Interviewer: The target is the heavy metal-binding domain-containing protein from Leadbettera azotonutricia: MTILGSVQCNFYSMTYLGAGRISRANKQQAYIELMKEANKMYEGNFDIRNITIAHVGINVEHGNEFTANGAVVLAKNSGGSN

The starting antibody Fv, numbered sequentially along each chain, is: VH: EVQLVESGGGLVQPGRSLRLSCAASGFTFSSYDMHWARQVPGKGLEWVSGIGYGGDDIEYADSVKGRFAMSRDNAKNSLYLEMNSLRTEDTALYYCAKIFINEDGGEGEGMDVWGQGTTVTVSS VL: DIQMTQSPSSLSASVGDRVTITCRASQSVGYFLSWYQQKPGKAPKLLINSADTLQSGVPPWFSGSGSGTDFTLTISSLQPEDFATYYCQQELWDPWTFGQGTKVEIK

Predicted complex (target, then binder):
Amino acid sequence: MTILGSVQCNFYSMTYLGAGRISRANKQQAYIELMKEANKMYEGNFDIRNITIAHVGINVEHGNEFTANGAVVLAKNSGGSN
Amino acid sequence: EVQLVESGGGLVQPGRSLRLSCAASGFTFSSYDMHWARQVPGKGLEWVSGIGYGGDDIEYADSVKGRFAMSRDNAKNSLYLEMNSLRTEDTALYYCAKIFINEDGGEGEGMDVWGQGTTVTVSS
Amino acid sequence: DIQMTQSPSSLSASVGDRVTITCRASQSVGYFLSWYQQKPGKAPKLLINSADTLQSGVPPWFSGSGSGTDFTLTISSLQPEDFATYYCQQELWDPWTFGQGTKVEIK
């Protein structure tokens, strides 16, 4: 696994915050938002791994605010034989 | 030890309802997302539904959406699946399963503990 | 829905053989892929999460690789206890979906 760097984003969700654990819905949203940020910084085949999510606080207009972090890694296409 | 025990399966006619239960022990139930999966005889595994650890964030497979209702009671360490308008294609062994969480919270996906399942047979 | 296609659907192999099972997703699922082993009459057992992370207690001759759409489960030296059906599952997009399974039989 080749690490190219890291990426961070903030997002809002109605999802109930757990003990800092990634869950189904906030995992999806974090992945989408981290990919948006990574696309601004990296080119070629990459993906996001080791996603962590932390509750930042409650915004009176937007609900729960989260920060997400991930490792940007070189993506491998497993299209070769053997 | 971490245990999940399903109950409530049985033989029912199409159009009827059934309620499955899953009793959890050996872990902090209220900290984990929970799922239902099923295995149709002669076929593979199918995800049925999932629920967030707080009782929100509920999602269903398209084949059961609108007919099944998933819930949990964290005070009783129990997971539920209410199955309404049952069809013959709902015949399966139903499992409840717990999500795996890594210590760091970043790489803990997969369903690491499964019950032994409860059989639902929908037949005329 | 994300379709997960496993290849082959079944195979026969001898003890000590290297076995490779592939899983292809119809859209990228990132690293959010798990491998399960299921023996007759038993619940599935999680072998690998996050495409390549071995679960505690899983024998070291199991390994996983891949990301995005193409994933591989490798059994580097097949043991008699490894005949089973193997499933991949994506866990990024709703609904979560399993592959159709690969049955590994001992010759």
């Amino acid at each position: 696994m080749t690490i190219l760097g890291s990426v961070q984003c903030n997002f809002y969700s109605m999802t109930y915050l757990g003990a800092g654990r990634i869950s189904r819905a906030n995992k999806q949203q974090a992945y989408i938002e981290l990919m948006k940020e990574a696309n601004k910084m990296y080119e070629g085949n990459f993906d996001i791994r080791n996603i962590t999510i932390a509750h930042v606080g409650i915004n009176v207009e937007h609900g729960n605010e989260f920060t997400a972090n991930g490792a940007v890694v070189l993506a491998k296409n497993s299209g070769g034989s053997n | 030890e971490v245990q999940l025990v399903e109950s409530g399966g049985g033989l029912v006619q199409p159009g009827r309802s059934l309620r499955l239960s899953c009793a959890a022990s050996g872990f902090t139930f209220s900290s984990y997302d929970m799922h239902w999966a099923r295995q149709v005889p002669g076929k593979g595994l199918e995800w049925v539904s999932g629920i967030g650890y707080g009782g929100d964030d509920i999602e269903y497979a398209d084949s059961v959406k609108g007919r099944f209702a998933m819930s949990r009671d964290n005070a009783k360490n129990s997971l539920y699946l209410e199955m309404n308008s049952l069809r013959t294609e709902d015949t399966a062994l139903y499992y409840c399963a717990k999500i795996f969480i890594n210590e760091d919270g970043g790489e803990g996906e997969g369903m690491d503990v499964w019950g032994q399942g409860t059989t639902v047979t929908v037949s005329s | 829905d994300i379709q997960m296609t496993q290849s082959p659907s079944s195979l026969s192999a001898s003890v000590g053989d290297r076995v490779t099972i592939t899983c292809r997703a119809s859209q990228s699922v990132g690293y959010f892929l798990s491998w399960y082993q299921q023996k007759p009459g038993k619940a599935p057992k999680l072998l690998i999460n996050s495409a390549d992370t071995l679960q505690s207690g899983v024998p070291p001759w199991f390994s996983g690789s891949g990301s995005g759409t193409d994933f591989t489960l490798t059994i580097s030296s097949l043991q008699p206890e490894d005949f089973a059906t193997y499933y991949c599952q994506q866990e990024l997009w709703d609904p979560w979906t399993f592959g159709q399974g690969t049955k590994v039989e001992i010759k």

Designer: Every structure and binding outcome here is a model's prediction, not a measurement.

Interviewer: What happens with heavy-chain E107→T / light-chain L92→M?

Designer: The mutant ranks far lower than the start. In CDR-H3, E107 rests against target N50, whereas threonine only grazes target K27 and I51. In CDR-L3, methionine keeps leucine's contacts with target Q28 and Y31. The pose shifts and contacts elsewhere are lost, but neither edit can be blamed alone.

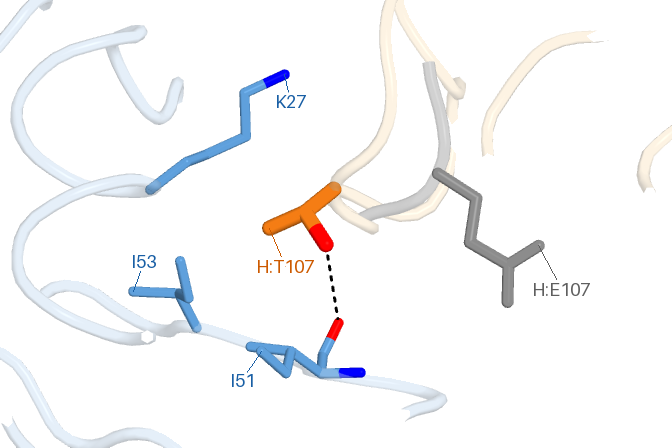
Heavy-chain E107→T near target K27, I51 and I53, with the old binder laid onto the new pose (old side chain gray, new orange, target blue). These views use one predicted model apiece and draw its polar contacts as dashes; the text follows the consensus of the predictions, so the two can differ.

Interviewer: And light-chain L92→Q / W93→Q?

Designer: It underperforms badly in silico. The original CDR-L3 pair covers Q28, Y31 and I32 on a target helix, and with two glutamines the model cannot place the antibody reliably. That surface probably prefers hydrophobic partners.

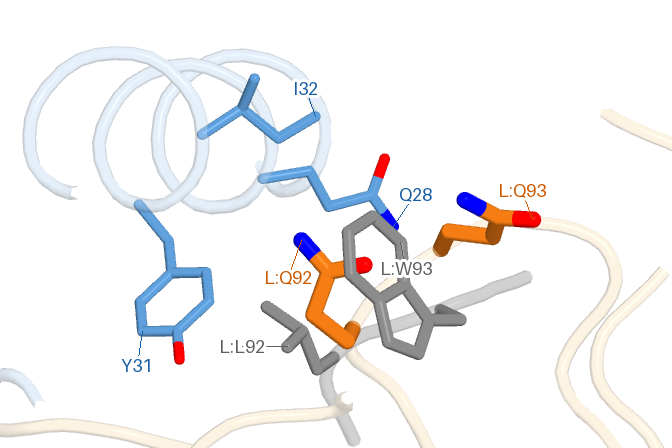
Light-chain L92→Q / W93→Q beside target Q28, Y31 and I32.

Interviewer: How about heavy-chain D57→Y / light-chain Y31→L / light-chain F32→Y?

Designer: By the model, it is far less likely to bind, and no dependable pose emerges. The edits remove D57's salt bridge to target R24 and alter two CDR-L1 rings, one against target D47, R49 and V73, the other against target K27, Y31 and I51. Their effects cannot be separated.

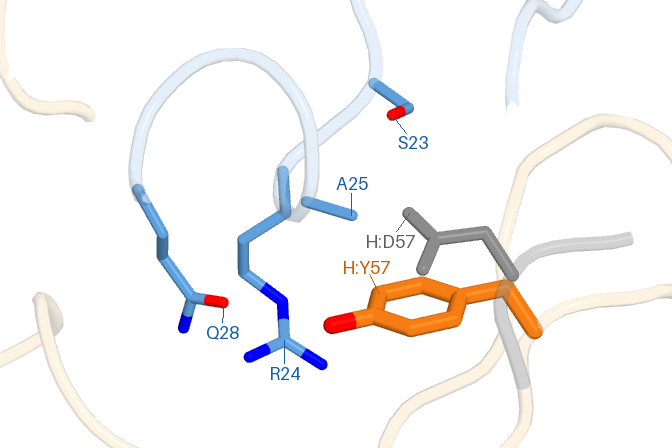
Heavy-chain D57→Y with target S23, R24, A25 and Q28.

Interviewer: What does heavy-chain E107→A do?

Designer: It ranks about the same, so the start remains the current lead. Alanine trades contact with target N50 for packing against target K27 and a backbone hydrogen bond to target I51. Elsewhere, heavy-chain E109 gains a salt bridge to target K27, while heavy-chain I101 leaves target R21. The glutamate seems dispensable here.

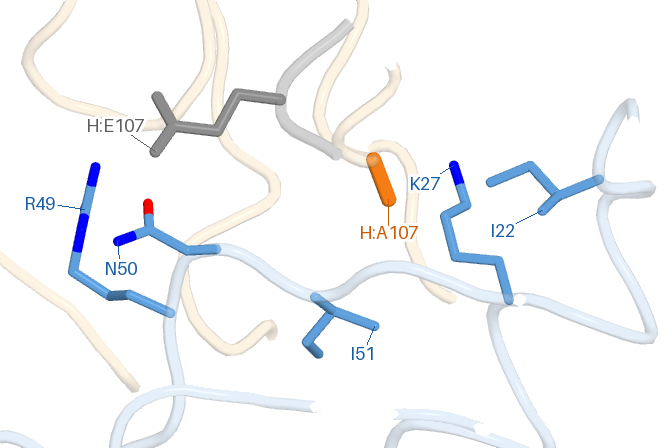
Heavy-chain E107→A among target K27, N50 and I51.

Interviewer: And heavy-chain D57→N?

Designer: That ranks lower. This CDR-H2 position keeps its backbone hydrogen bond to target R24 but loses the salt bridge and a hydrogen bond to the backbone of target A25. Asparagine is nearly the same size, which points to the missing charge.

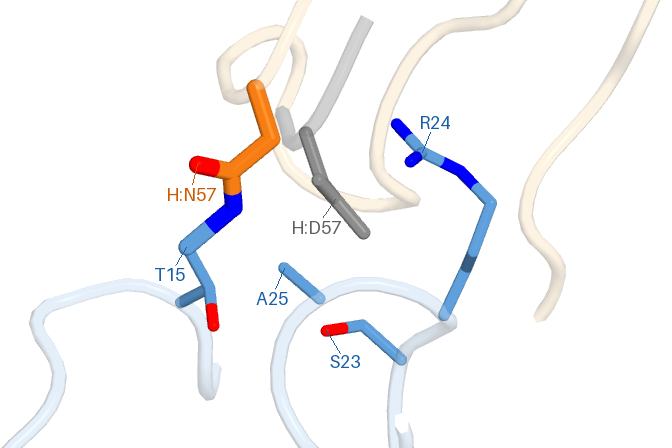
Heavy-chain D57→N near target S23, R24 and A25.

Interviewer: What about heavy-chain I101→Y / light-chain G30→Y / light-chain D94→Q?

Designer: It ranks far lower, with no trustworthy pose. Originally, I101 touches target R21, G30 skims target Y31 and D47, and D94 forms a salt bridge with target R24 and a hydrogen bond with target Q28. Lost charge or added bulk could be responsible.

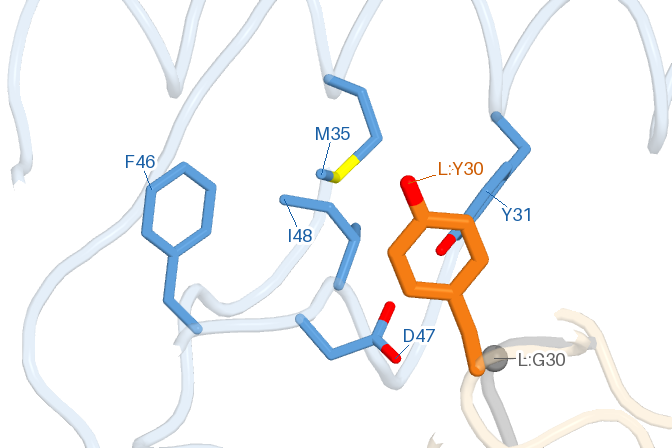
Light-chain G30→Y, laid onto the earlier design's pose, near target Y31, M35, D47 and I48.

Interviewer: How does light-chain L92→N fare alone?

Designer: It is far less likely to bind, by the model. Leucine lies against target Q28 and Y31, while the similarly sized but polar asparagine leaves the pose uncertain. Nonpolar packing on this helix appears important.

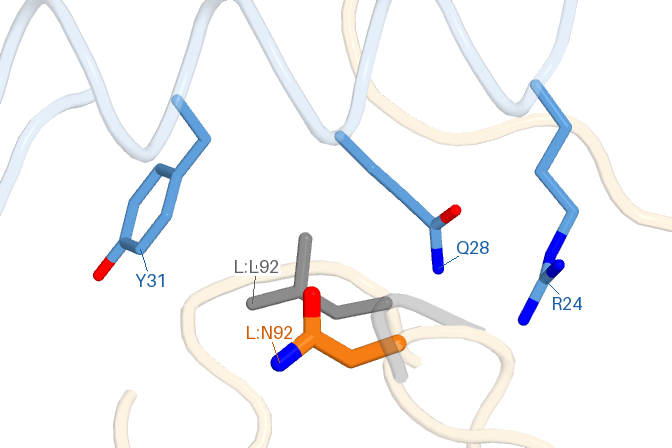
Light-chain L92→N with target R24, Q28 and Y31.

Interviewer: And light-chain S28→K / F32→M / W93→H?

Designer: The mutant underperforms in silico. Serine hardly engages the target, and lysine reaches its terminal S81 and N82. However, methionine keeps only target Y31 among phenylalanine's partners, and histidine merely brushes the helix that tryptophan covers. The pose shifts, and the losses seem to outweigh the gain.

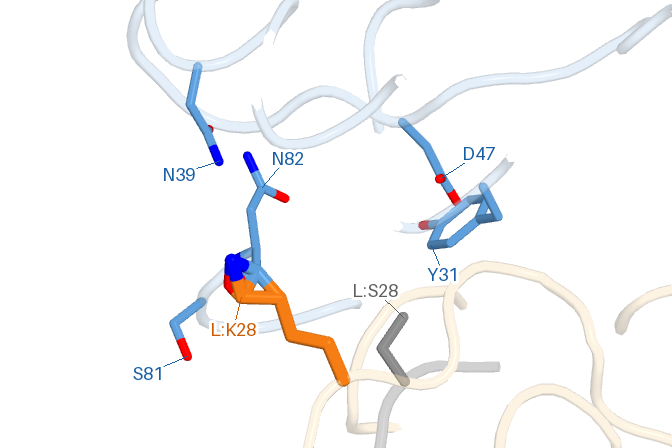
Light-chain S28→K with target Y31, D47, S81 and N82.

Interviewer: What comes of light-chain L92→A / D94→H?

Designer: It ranks far lower, and the model finds no convincing placement. Alanine lacks leucine's reach toward target Q28 and Y31, and histidine offers target R24 no negative charge. Either could account for the drop.

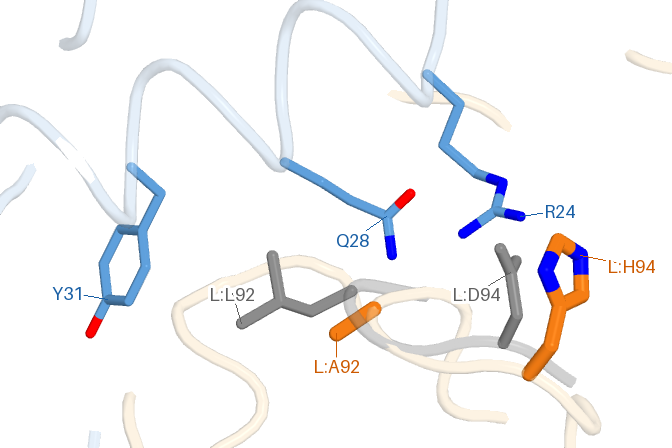
Light-chain L92→A / D94→H beside target R24, Q28 and Y31.

Interviewer: And light-chain F32→I?

Designer: It underperforms by a wide margin in silico. Phenylalanine meets target K27, Y31 and I51, while isoleucine holds no lasting contact. Light-chain E91 also loses its backbone hydrogen bond to target K27. Isoleucine's branching next to the backbone may fit this loop poorly.

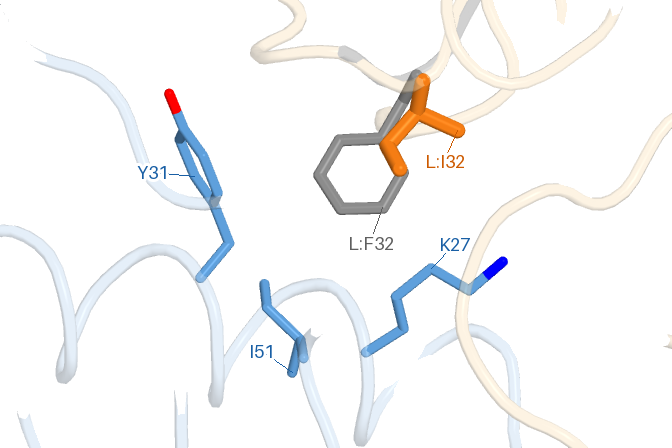
Light-chain F32→I near target K27, Y31 and I51.

Interviewer: How about light-chain Y31→F / F32→L / D52→N?

Designer: This ranks higher and becomes the current lead. F31 keeps target D47, R49 and V73 and adds target M1 and I48. L32 has no stable contact, and in CDR-L2, N52 replaces a salt bridge to target R49 with a hydrogen bond. The pose shifts, with heavy-chain D56 gaining a salt bridge to target R21 as heavy-chain D57 loses its own to target R24. The broader packing may help, but this mutant alone cannot assign credit.

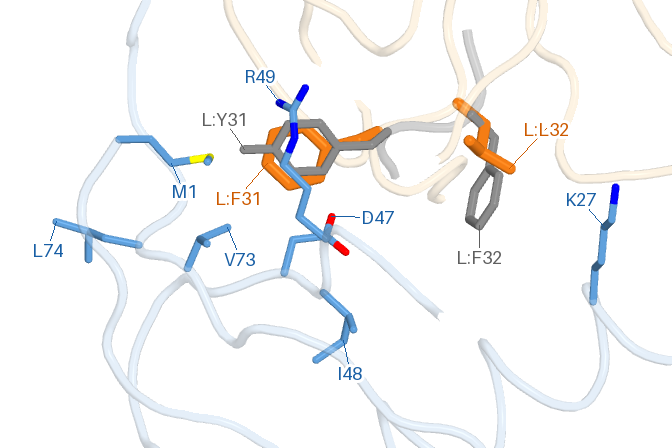
Light-chain Y31→F / F32→L with target M1, K27, D47, I48, R49 and V73.

Interviewer: From that lead, what does heavy-chain G105→E do?

Designer: It ranks far lower, without a reliable pose. This CDR-H3 glycine has no consistent target contact, so contacts don't explain the result. The loop may need glycine's flexibility.

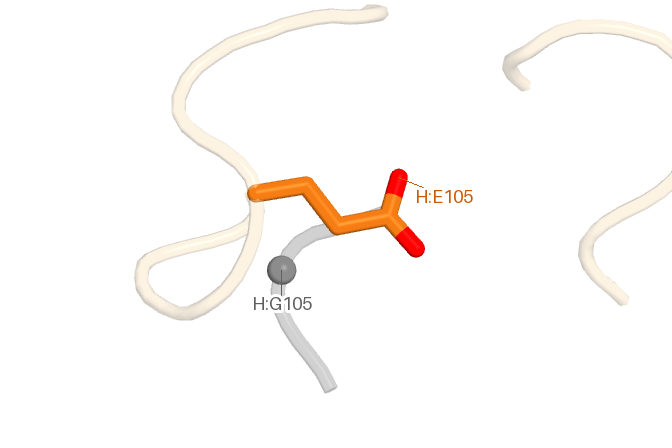
Heavy-chain G105→E, with no target residue close enough to draw.

Interviewer: And light-chain F31→S / T53→S?

Designer: By the model, it is much less likely to bind, and its placement is uncertain. Serine probably cannot replace a ring spread across target D47, I48, R49 and V73. T53 hydrogen-bonds to target R49, though, so that edit may contribute.

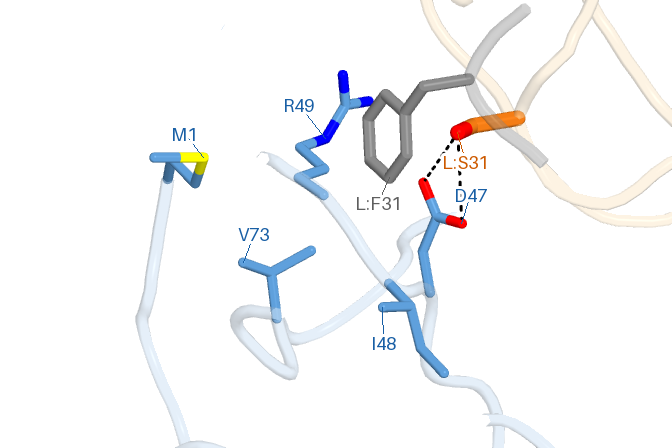
Light-chain F31→S near target M1, D47, I48, R49 and V73.

Interviewer: What about the reversal, light-chain F31→Y?

Designer: It ranks far below the current lead. Tyrosine retains target D47, R49 and V73 but loses target M1 and I48. Only a hydroxyl differs, so the site seems to accommodate that polar group poorly in this pose.

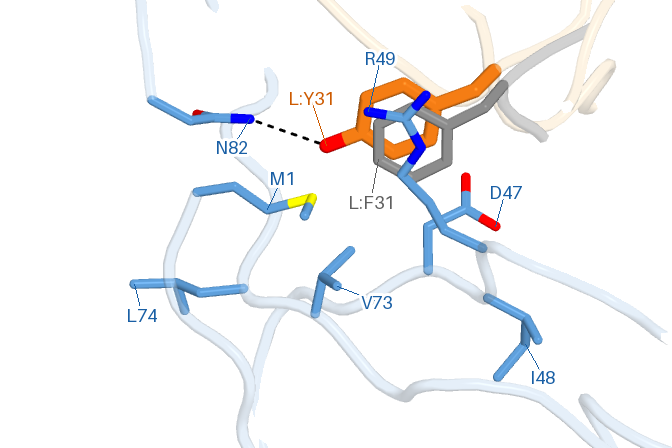
Light-chain F31→Y among target M1, D47, I48, R49 and V73.

Interviewer: And the reversal light-chain N52→D?

Designer: It outperforms the current lead in silico and replaces it. The hydrogen bond to target R49 becomes a salt bridge again, suggesting that the arginine prefers a charged partner and that the earlier triple mutant advanced despite its asparagine.

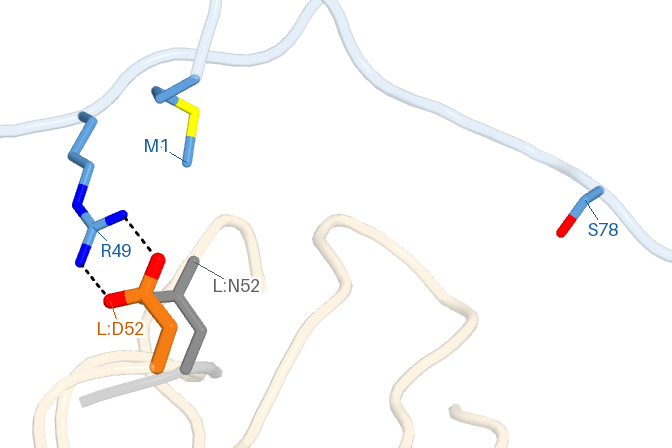
Light-chain N52→D with target M1, R49 and S78.

Interviewer: What happens with heavy-chain Y53→I / light-chain G30→F?

Designer: It ranks higher, and both edits are kept. In CDR-H2, tyrosine leans on target R21, which isoleucine scarcely reaches. In CDR-L1, where glycine only skims the surface, phenylalanine settles against target Y31, M35 and I48. Target Y31 also gains contacts with heavy-chain E107 and light-chain L32, though light-chain F31 leaves target M1. Covering that hydrophobic patch is a plausible explanation, but neither edit is tested alone.

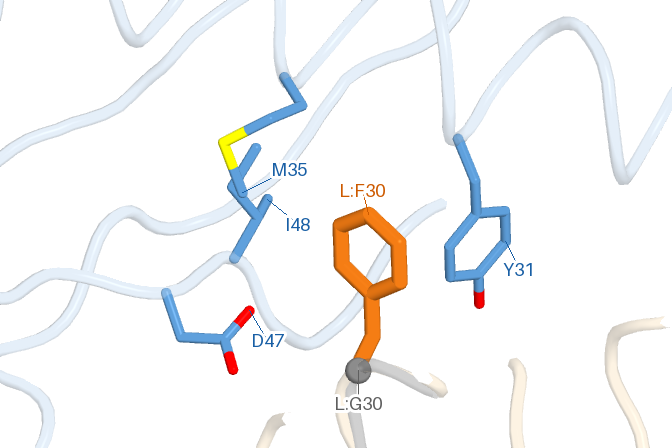
Light-chain G30→F beside target Y31, M35, D47 and I48.

Interviewer: Which design is best overall?

Designer: That one, which ranks far higher than the start and has a confidently predicted interface. It carries heavy-chain Y53→I and light-chain G30→F / Y31→F / F32→L: VH: EVQLVESGGGLVQPGRSLRLSCAASGFTFSSYDMHWARQVPGKGLEWVSGIGIGGDDIEYADSVKGRFAMSRDNAKNSLYLEMNSLRTEDTALYYCAKIFINEDGGEGEGMDVWGQGTTVTVSS VL: DIQMTQSPSSLSASVGDRVTITCRASQSVFFLLSWYQQKPGKAPKLLINSADTLQSGVPPWFSGSGSGTDFTLTISSLQPEDFATYYCQQELWDPWTFGQGTKVEIK

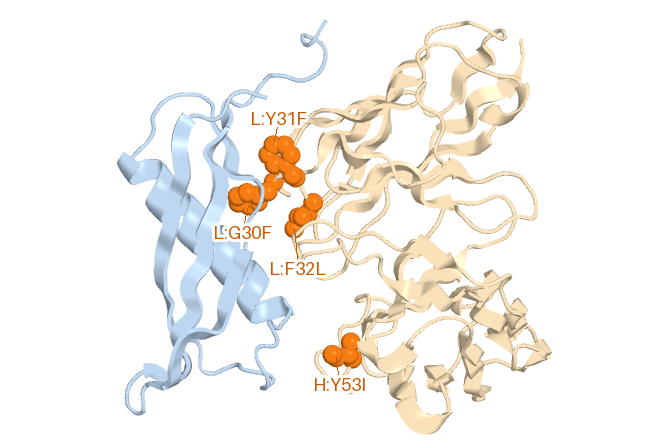
The final complex, target pale blue and binder pale orange, with side chains that differ from the start as orange spheres.

Interviewer: So what does this target want from a binder?

Designer: The predictions favor hydrophobic light-chain packing flanked by acidic residues. Light-chain F30 and F31 cover target Y31, M35 and the strand residues around I48 and V73, while light-chain L92 and W93 lie along the target helix from K27 to I32. Aspartates meet three target arginines: light-chain D52 pairs with R49, light-chain D94 with R24, and heavy-chain D56 with R21.

They also favor keeping heavy-chain D57 and G105. On the light chain, they disfavor a hydroxyl on the ring at 31, a neutral amide at 52, a polar residue at 92, and isoleucine at 32, although leucine is tolerated there. The preferences at light-chain 30, 93 and 94 are less certain, because those positions change only alongside others.